Designing a minibinder against a carboxypeptidase regulatory-like domain-containing protein

The target is a carboxypeptidase regulatory-like domain-containing protein from Nocardiopsaceae, possibly a single domain of it.

Target sequence: MTGPDGEEHPPERVMAAARAAHRMRRPDTVLADLLSDSAADPPPGLRAGPGPRLLTFGAAGVELHLQVTVHGDTCDIAGQLVPPARSAVEFRHAGGAFHHTSDSDGAFVLRSLPRTPFSLVCSPSLPGSRPLATPWTPVR

Starting binder sequence: SEEAERKMRERFREAIYWFYRVGLRRTGGGKSPALREMERKLREFERANPQQMVDIVLEVLDLYKEILKNH

The two are predicted to dock like this:
């Protein structure tokens, strides 16, 4: 975008991309590793189908097990923390975030989420714990 | 969707390239450490996974702001 001052003003598309990246930034968290993804390593004998996608993330002695079910332009995520602990759960995406609290066993269901790359941030109600964040993960 | 990811990659690429081109003009192509770091990040972007792409965009933006402050 140029004006009388030259190219000092970013075009709106550049500004929008910068804002999107900022919304998608991981907070100060322990980053989980992706331990398994059923879309990348389908079970033996299972043909390609519309079944739920199973993801496992882990770090610092905590695992997060997810089932992702796609419904057109939305998705649902059912999750379970191991070991169980009541946790704040945040679904982050480029347009914003959705906030939820797990039950006392660390189980949760997020419904009608946008079908877009996401990061989950889980904050267990445990002394000294740090929030655990998943890497940014495409929904398929 | 896969299309949404591809569009996001294209938009991010456009943004970091724009920041770099302005940074290059502001420094005159000189020996700015911030500009050189931008160049490294641009090279990394094309092999970046989605996580790394977001981080690279934000780092390039920070480097761009540093160049504007100092040039």

Every structure and binding effect described here is a computed prediction, and none has been measured.

Round 1. Changing binder phenylalanine 19 to tyrosine makes no appreciable difference in silico. Phe19 sits in the binder's first helix and rests against Val14 of the target, and tyrosine does the same. The ring presumably supplies the useful contact, while the added hydroxyl finds no steady partner. The starting design remains the incumbent.

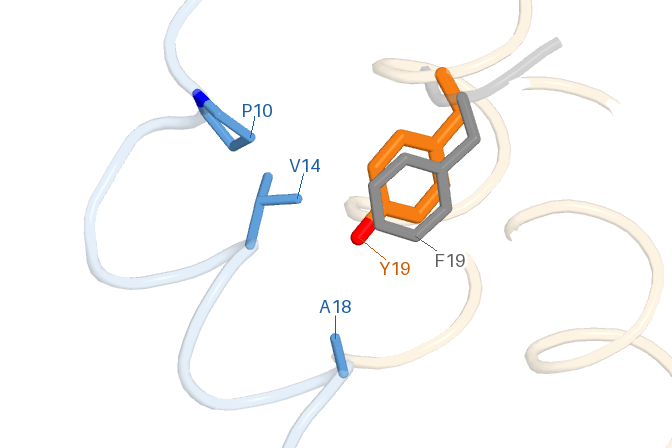
Binder phenylalanine 19 to tyrosine, beside target Pro10, Val14 and Ala18, with the old side chain in gray, the new one in orange and target residues in blue. Throughout, dashed lines are the polar contacts of just the one model drawn; the discussion ignores those that don't recur across predictions.

Round 2. Aspartate 55 to serine, in the binder's third helix, is expected to hurt. Asp55 has no persistent contact with the target, yet the serine variant cannot be placed on the target with confidence. The contacts do not explain this. The lost negative charge or serine's weaker preference for a helix might matter, but both are guesses. Asp55 stays.

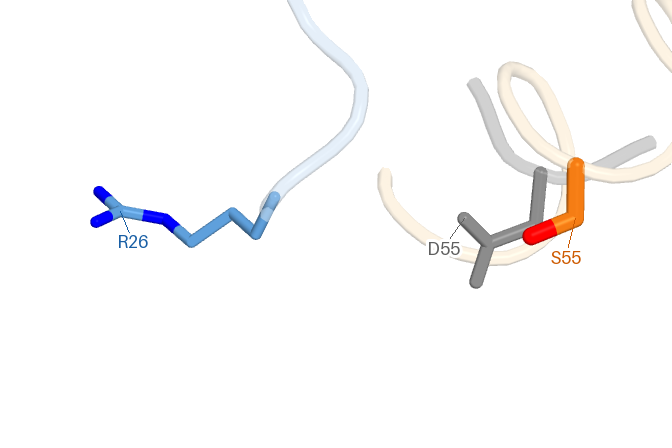
Binder aspartate 55 to serine, shown with target Arg26.

Round 3. Three binder changes come together: phenylalanine 12 to tyrosine, alanine 15 to valine and glutamine 51 to serine. The combination underperforms badly in silico. In the incumbent, Phe12 lies on target Ala17 and Ala21, Ala15 meets target Val14, and Gln51 lies against target Arg26 and Trp136. The variant has no reliable binding pose, so there are no new contacts to compare. Both contacting helices are altered at once, and the damage cannot be assigned to any one change. The set is dropped.

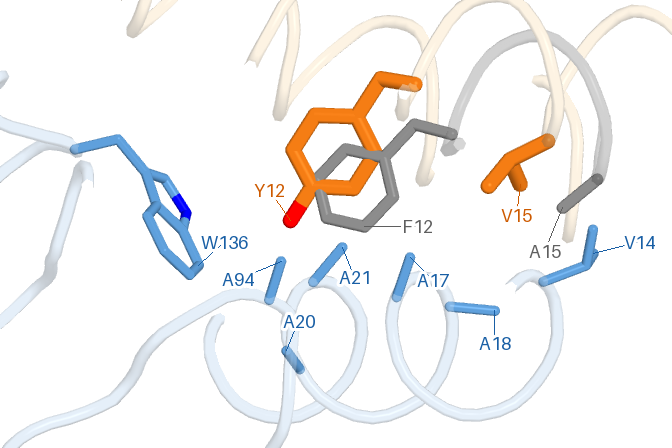
Binder phenylalanine 12 to tyrosine and alanine 15 to valine, with target residues including Val14, Ala17, Ala18 and Ala21.

Round 4. Binder proline 50 to leucine is expected to help a great deal. At the beginning of the third helix, proline only grazes target Trp136, whereas leucine reaches into a patch of target loops made of Pro117, Trp136, Thr137 and Pro138. Proline rings and an indole are good partners for an aliphatic side chain, so the gain plausibly comes from covering this largely nonpolar surface. The binder's neighbouring residues adjust: Val54 leaves target Ala21, and Gln51 stops packing against target Trp136, now lying on Pro135 and hydrogen bonding to the Trp136 backbone. The Leu50 design becomes the incumbent.

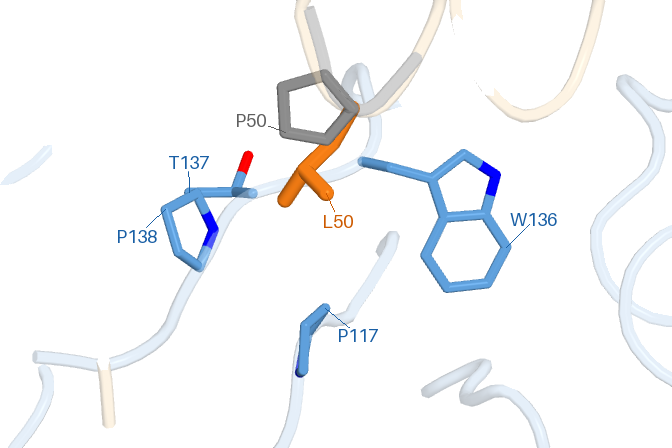
Binder proline 50 to leucine, with target Pro117, Trp136, Thr137 and Pro138.

Round 5. With binder phenylalanine 12 changed to arginine, the design underperforms by a wide margin in silico. The phenyl ring covers Ala17 and Ala21 on the target's helix, and without it no dependable pose emerges. Alanines leave a low, nonpolar surface that a flat ring can lie across but that offers nothing to a charged group, which is the likely trouble. Phe12 is kept.

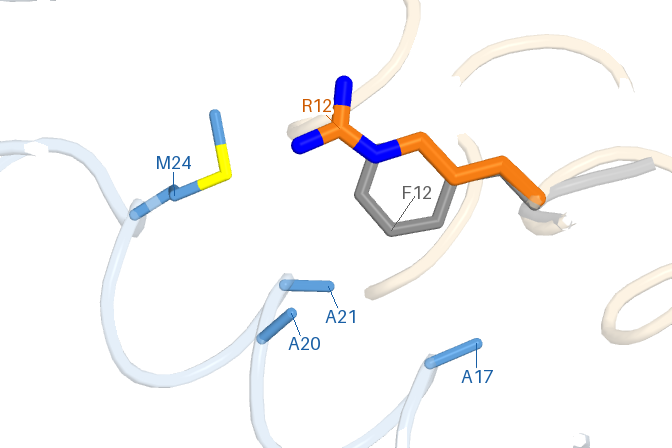
Binder phenylalanine 12 to arginine, with the variant laid onto the earlier design's pose near target Ala17, Ala20, Ala21 and Met24.

Round 6. Shortening binder leucine 50 to valine is expected to hurt. Valine still touches target Pro117 and Trp136, but no longer Thr137 or Pro138. Binder Gln51 also loses its hydrogen bond to the target Trp136 backbone, and binder Val22 leaves target Glu8, although binder Val54 regains target Ala21. Valine is probably too small to fill the site as leucine does, with consequences for how the neighbouring residues sit. The incumbent stands.

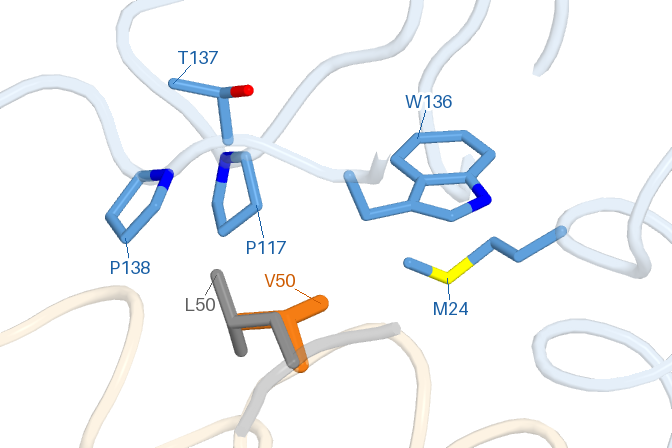
Binder leucine 50 to valine, with target Met24, Pro117, Trp136, Thr137 and Pro138.

Round 7. A large loss is predicted for binder glutamine 51 to arginine, which is expected to hurt despite keeping the position polar. Glutamine lies on target Pro135 and hydrogen bonds to the backbone of Trp136. Arginine gives up both and rests on target Leu31 instead, while binder Val54 picks up target Ala21. A backbone partner is fixed in place, so the longer side chain probably cannot present its polar end where the amide sits. Gln51 stays.

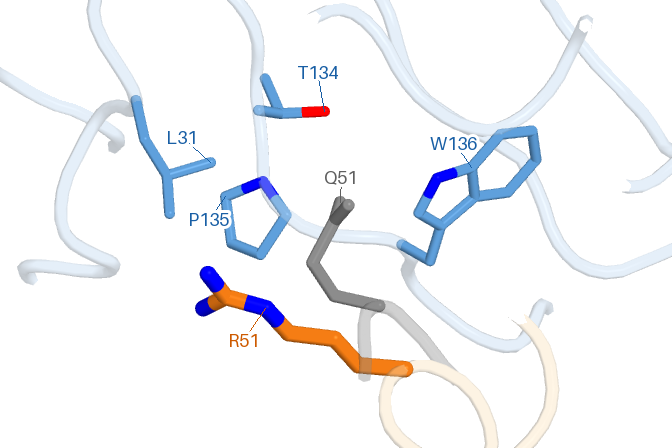
Binder glutamine 51 to arginine, with target Leu31, Thr134, Pro135 and Trp136.

Round 8. Binder glutamine 51 to tryptophan underperforms in silico, though less severely than arginine. The indole spreads over target Arg26, Leu31, Pro135 and Trp136, but the hydrogen bond to the Trp136 backbone is gone. In addition, binder Ser1 loses a main-chain hydrogen bond with target Val139, and binder Leu50 lets go of target Thr137. The broader packing seems to compensate only in part for the well-placed amide, and the change is not kept.

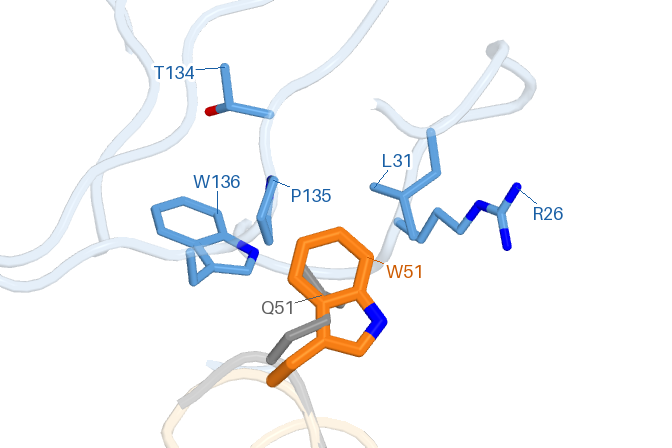
Binder glutamine 51 to tryptophan, with target Arg26, Leu31, Thr134, Pro135 and Trp136.

Round 9. Enlarging binder leucine 50 to tyrosine is expected to hurt. Of the target patch that leucine covers, tyrosine retains only Pro117 and misses Trp136, Thr137 and Pro138. The bond between binder Ser1 and target Val139 disappears too, while binder Val54 returns to target Ala21. A long, rigid ring apparently cannot settle where the branched chain does, suggesting that the site selects for shape as well as size. Leu50 remains.

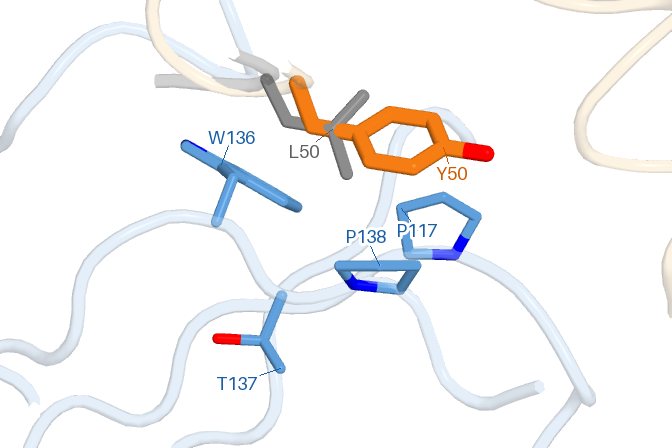
Binder leucine 50 to tyrosine, with target Pro117, Trp136, Thr137 and Pro138.

Round 10. The design carrying binder phenylalanine 12 to histidine underperforms the incumbent in silico. Where phenylalanine sits firmly on target Ala17 and Ala21, histidine merely brushes these and Met24. Binder Gln51 gains target Leu31, and binder Ser1 loses its bond to target Val139. Histidine keeps a flat ring, which may be why it costs less than arginine, but it is smaller and more polar than this surface seems to prefer. The incumbent is unchanged.

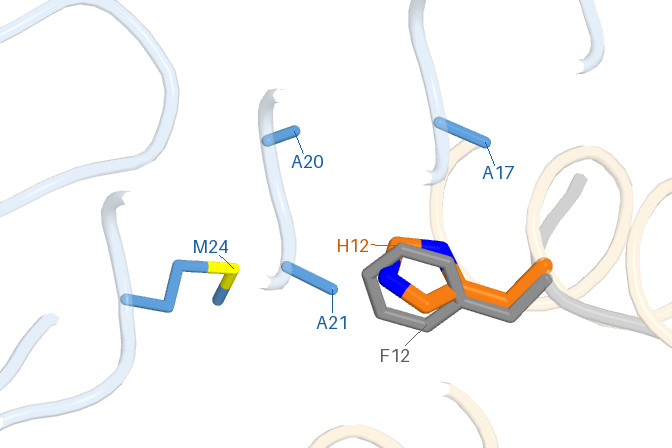
Binder phenylalanine 12 to histidine, with target Ala17, Ala20, Ala21 and Met24.

Round 11. Binder leucine 58 to glutamate, further along the third helix, is expected to hurt. Leucine packs against target Ala21 and Arg25. Glutamate keeps those contacts, adds target His22, and hydrogen bonds to that histidine, including its backbone. On contacts alone this looks like an improvement. One reasonable reading is that stripping water from a carboxylate beside Ala21 costs more than the new bonds repay. Leu58 is retained.

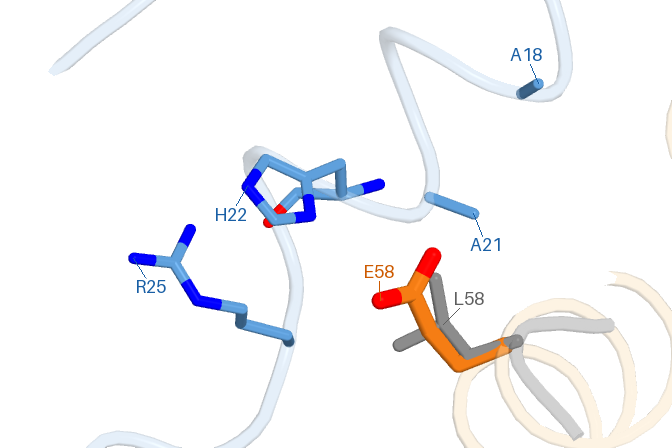
Binder leucine 58 to glutamate, with target Ala18, Ala21, His22 and Arg25.

Round 12. Changing binder glutamine 51 to leucine produces a design that underperforms heavily in silico. Leucine is close to glutamine in size, but its side chain cannot hydrogen bond; it leaves target Pro135 and makes only glancing contact with Trp136. Binder Leu50 loses target Thr137 and binder Val22 loses target Glu8, with binder Val54 regaining target Ala21. Similar bulk is evidently not enough, which points to the amide as the important feature. The change is discarded.

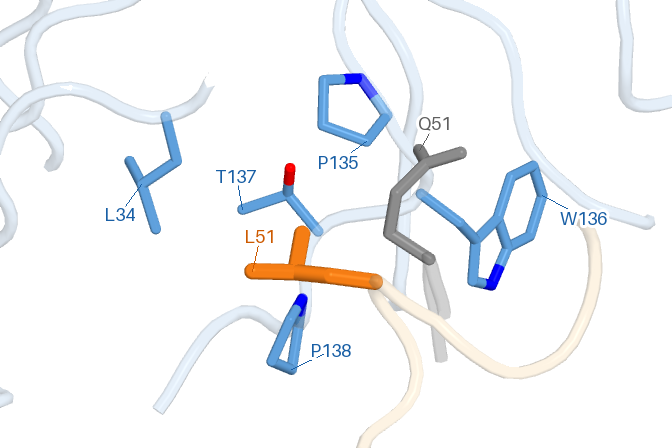
Binder glutamine 51 to leucine, with the old binder laid onto the new pose near target Leu34, Pro135, Trp136, Thr137 and Pro138.

Round 13. Binder phenylalanine 19 to leucine, leucine 50 to isoleucine and leucine 58 to isoleucine are made together, and the result roughly matches the incumbent in silico. Leu19 keeps target Val14. Ile50 holds target Pro117 and Trp136 without Thr137 or Pro138, and Ile58 adds target His22 to Ala21 and Arg25. Binder Gln51 trades its bond to the target Trp136 backbone for another hydrogen bond and packing with the same residue, and binder Val54 regains target Ala21. These nonpolar exchanges appear tolerable as a set, though gains and losses could be cancelling. Ile50 has the same partners that valine had, so the list of partners alone probably does not explain valine's result. None of the changes is carried forward.

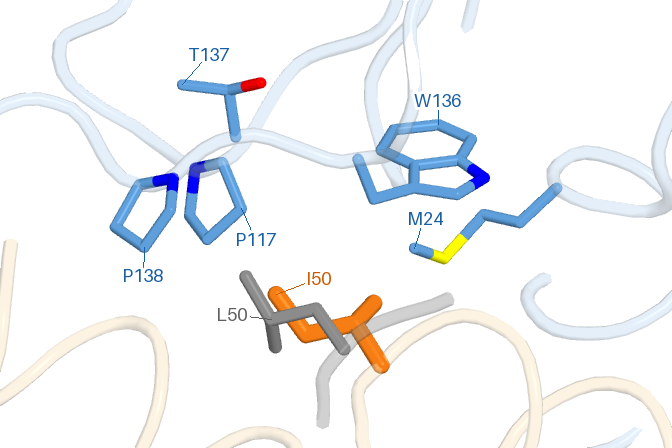
Binder leucine 50 to isoleucine, with target Met24, Pro117, Trp136, Thr137 and Pro138.

Round 14. Binder valine 54 to isoleucine outperforms the incumbent in silico. One helical turn beyond Leu50, valine touches target Met24 and Trp136, and its contact with target Ala21 has come and gone between variants. Isoleucine reaches all of them, so its extra carbon probably fills a gap between the target's helix and the Trp136 loop. Binder Gln51 also gains target Leu31. The improvement comes even though binder Ser1 loses its bond to target Val139, binder Met8 leaves target Pro117, and binder Leu50 leaves target Thr137, suggesting that those contacts are dispensable. This design is the new incumbent.

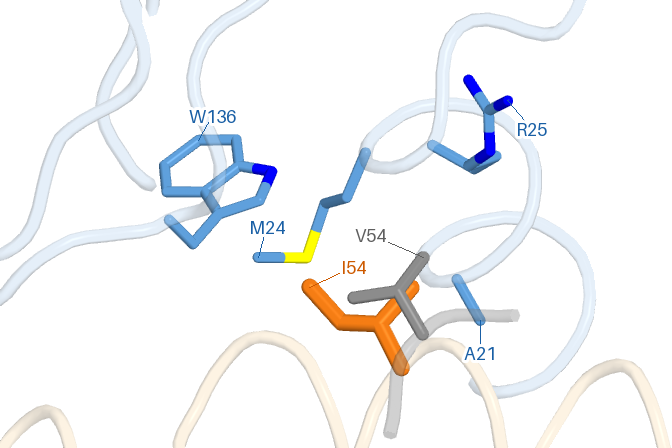
Binder valine 54 to isoleucine, with target Ala21, Met24, Arg25 and Trp136.

Round 15. Binder glutamine 51 to valine is expected to hurt severely. In the incumbent, glutamine lies against target Leu31 and Pro135 and bonds to the Trp136 backbone; with valine, the complex has no trustworthy pose. A short, nonpolar side chain offers neither the reach nor the hydrogen bond, and the improved packing at position 54 does not rescue it. Gln51 stays.

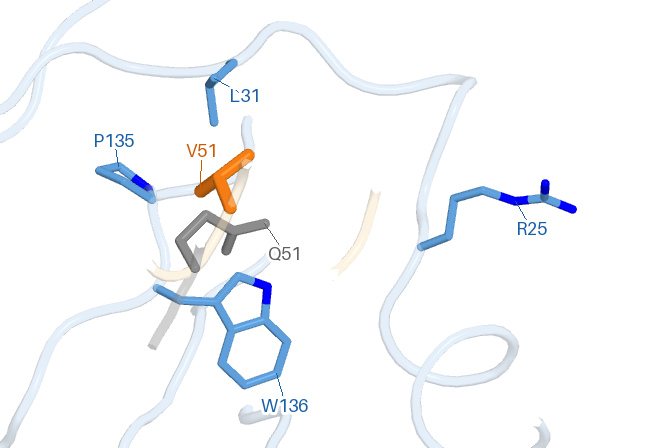
Binder glutamine 51 to valine, with target Arg25, Leu31, Pro135 and Trp136.

Round 16. No real change is predicted for binder arginine 25 to lysine, in the first helix. In the incumbent this arginine has no lasting target contact. Lysine forms a salt bridge with target Glu8, and binder Arg21 gains one with the same residue. Such ion pairs on a target loop probably compete with water and add little overall. The incumbent keeps its arginine.

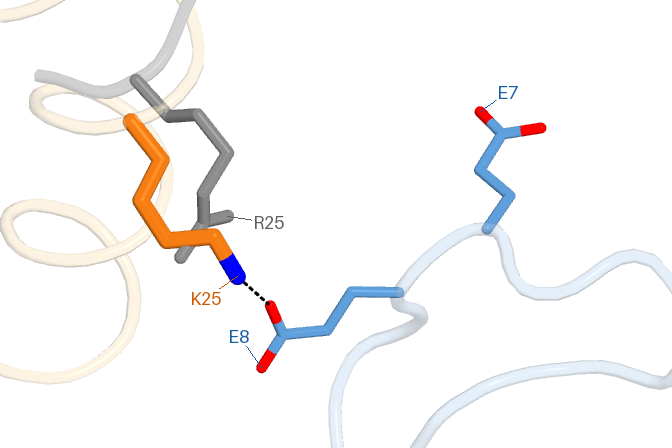
Binder arginine 25 to lysine, with target Glu7 and Glu8.

Round 17. Taken together, binder alanine 15 to valine, isoleucine 16 to valine and glutamine 52 to glutamate are expected to help. Ala15 touches only target Val14, while valine extends to Ala17 and Ala18 as well. Positions 16 and 52 make no steady target contact before or after. Elsewhere, binder Glu5 gains target Pro138, binder Met8 regains target Pro117, and binder Phe19 gains target Pro10. Better filling by Val15 is an attractive explanation, but no variant isolates it, and the same change belonged to the unsuccessful set in round 3. All three changes pass into the new incumbent.

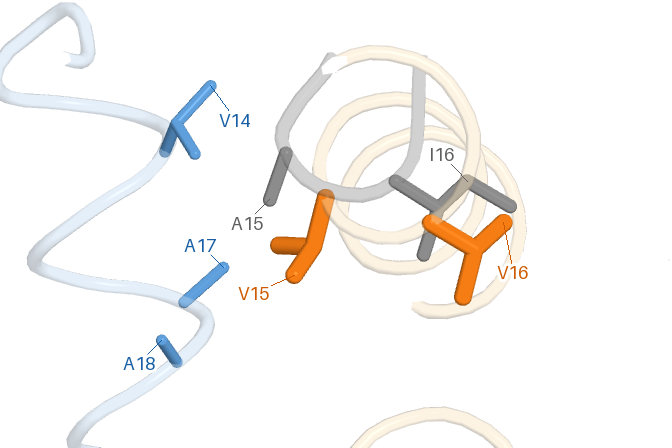
Binder alanine 15 to valine and isoleucine 16 to valine, with target Val14, Ala17 and Ala18.

Round 18. Binder leucine 58 to phenylalanine finishes about level with the incumbent in silico. The ring lies on target Ala21, His22 and Arg25, just as leucine now does. Binder Arg11 gains target Ala17, but binder Phe12 loses it, binder Val57 leaves target Ala21, and binder Ser1 leaves target Arg115. The site seems to accept a larger nonpolar group without rewarding it, and Leu58 is kept.

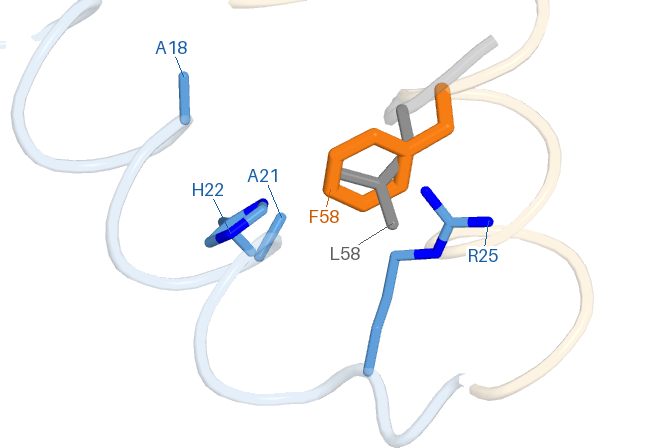
Binder leucine 58 to phenylalanine, with target Ala18, Ala21, His22 and Arg25.

The best design overall is the incumbent from round 17, which far outperforms the start in silico and has a confidently predicted interface. It carries alanine 15 to valine, isoleucine 16 to valine, proline 50 to leucine, glutamine 52 to glutamate and valine 54 to isoleucine.

Final binder sequence: SEEAERKMRERFREVVYWFYRVGLRRTGGGKSPALREMERKLREFERANLQEMIDIVLEVLDLYKEILKNH

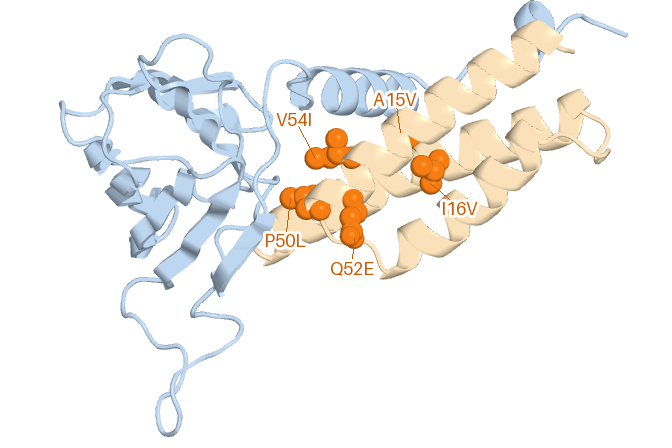
The whole final complex, with the target in pale blue, the binder in pale orange and the side chains that differ from the start as orange spheres.

The predictions favor a binder that covers the nonpolar face of the target's helix, from Val14 to Met24, together with the loop patch around Pro117 and Trp136. On the binder's first helix, that means phenylalanine at 12 over target Ala17 and Ala21, with valine at 15 supported only as part of a combination. On its third helix, the predictions favor a medium-sized aliphatic residue at 50, with leucine the best supported, isoleucine at 54 to span the target's helix and loop, and a nonpolar residue at 58. Binder position 51 calls for glutamine, whose amide reaches the target Trp136 backbone and which no tested replacement matches.

Binder position 19 appears tolerant, and extra salt bridges to target Glu8 bring no predicted gain. The binder changes to avoid are arginine or histidine at 12, proline, valine or tyrosine at 50, replacement of Gln51, glutamate at 58 and, for reasons the contacts leave open, serine at 55. Across these models, a well-fitted side chain counts for more than a longer list of contacts.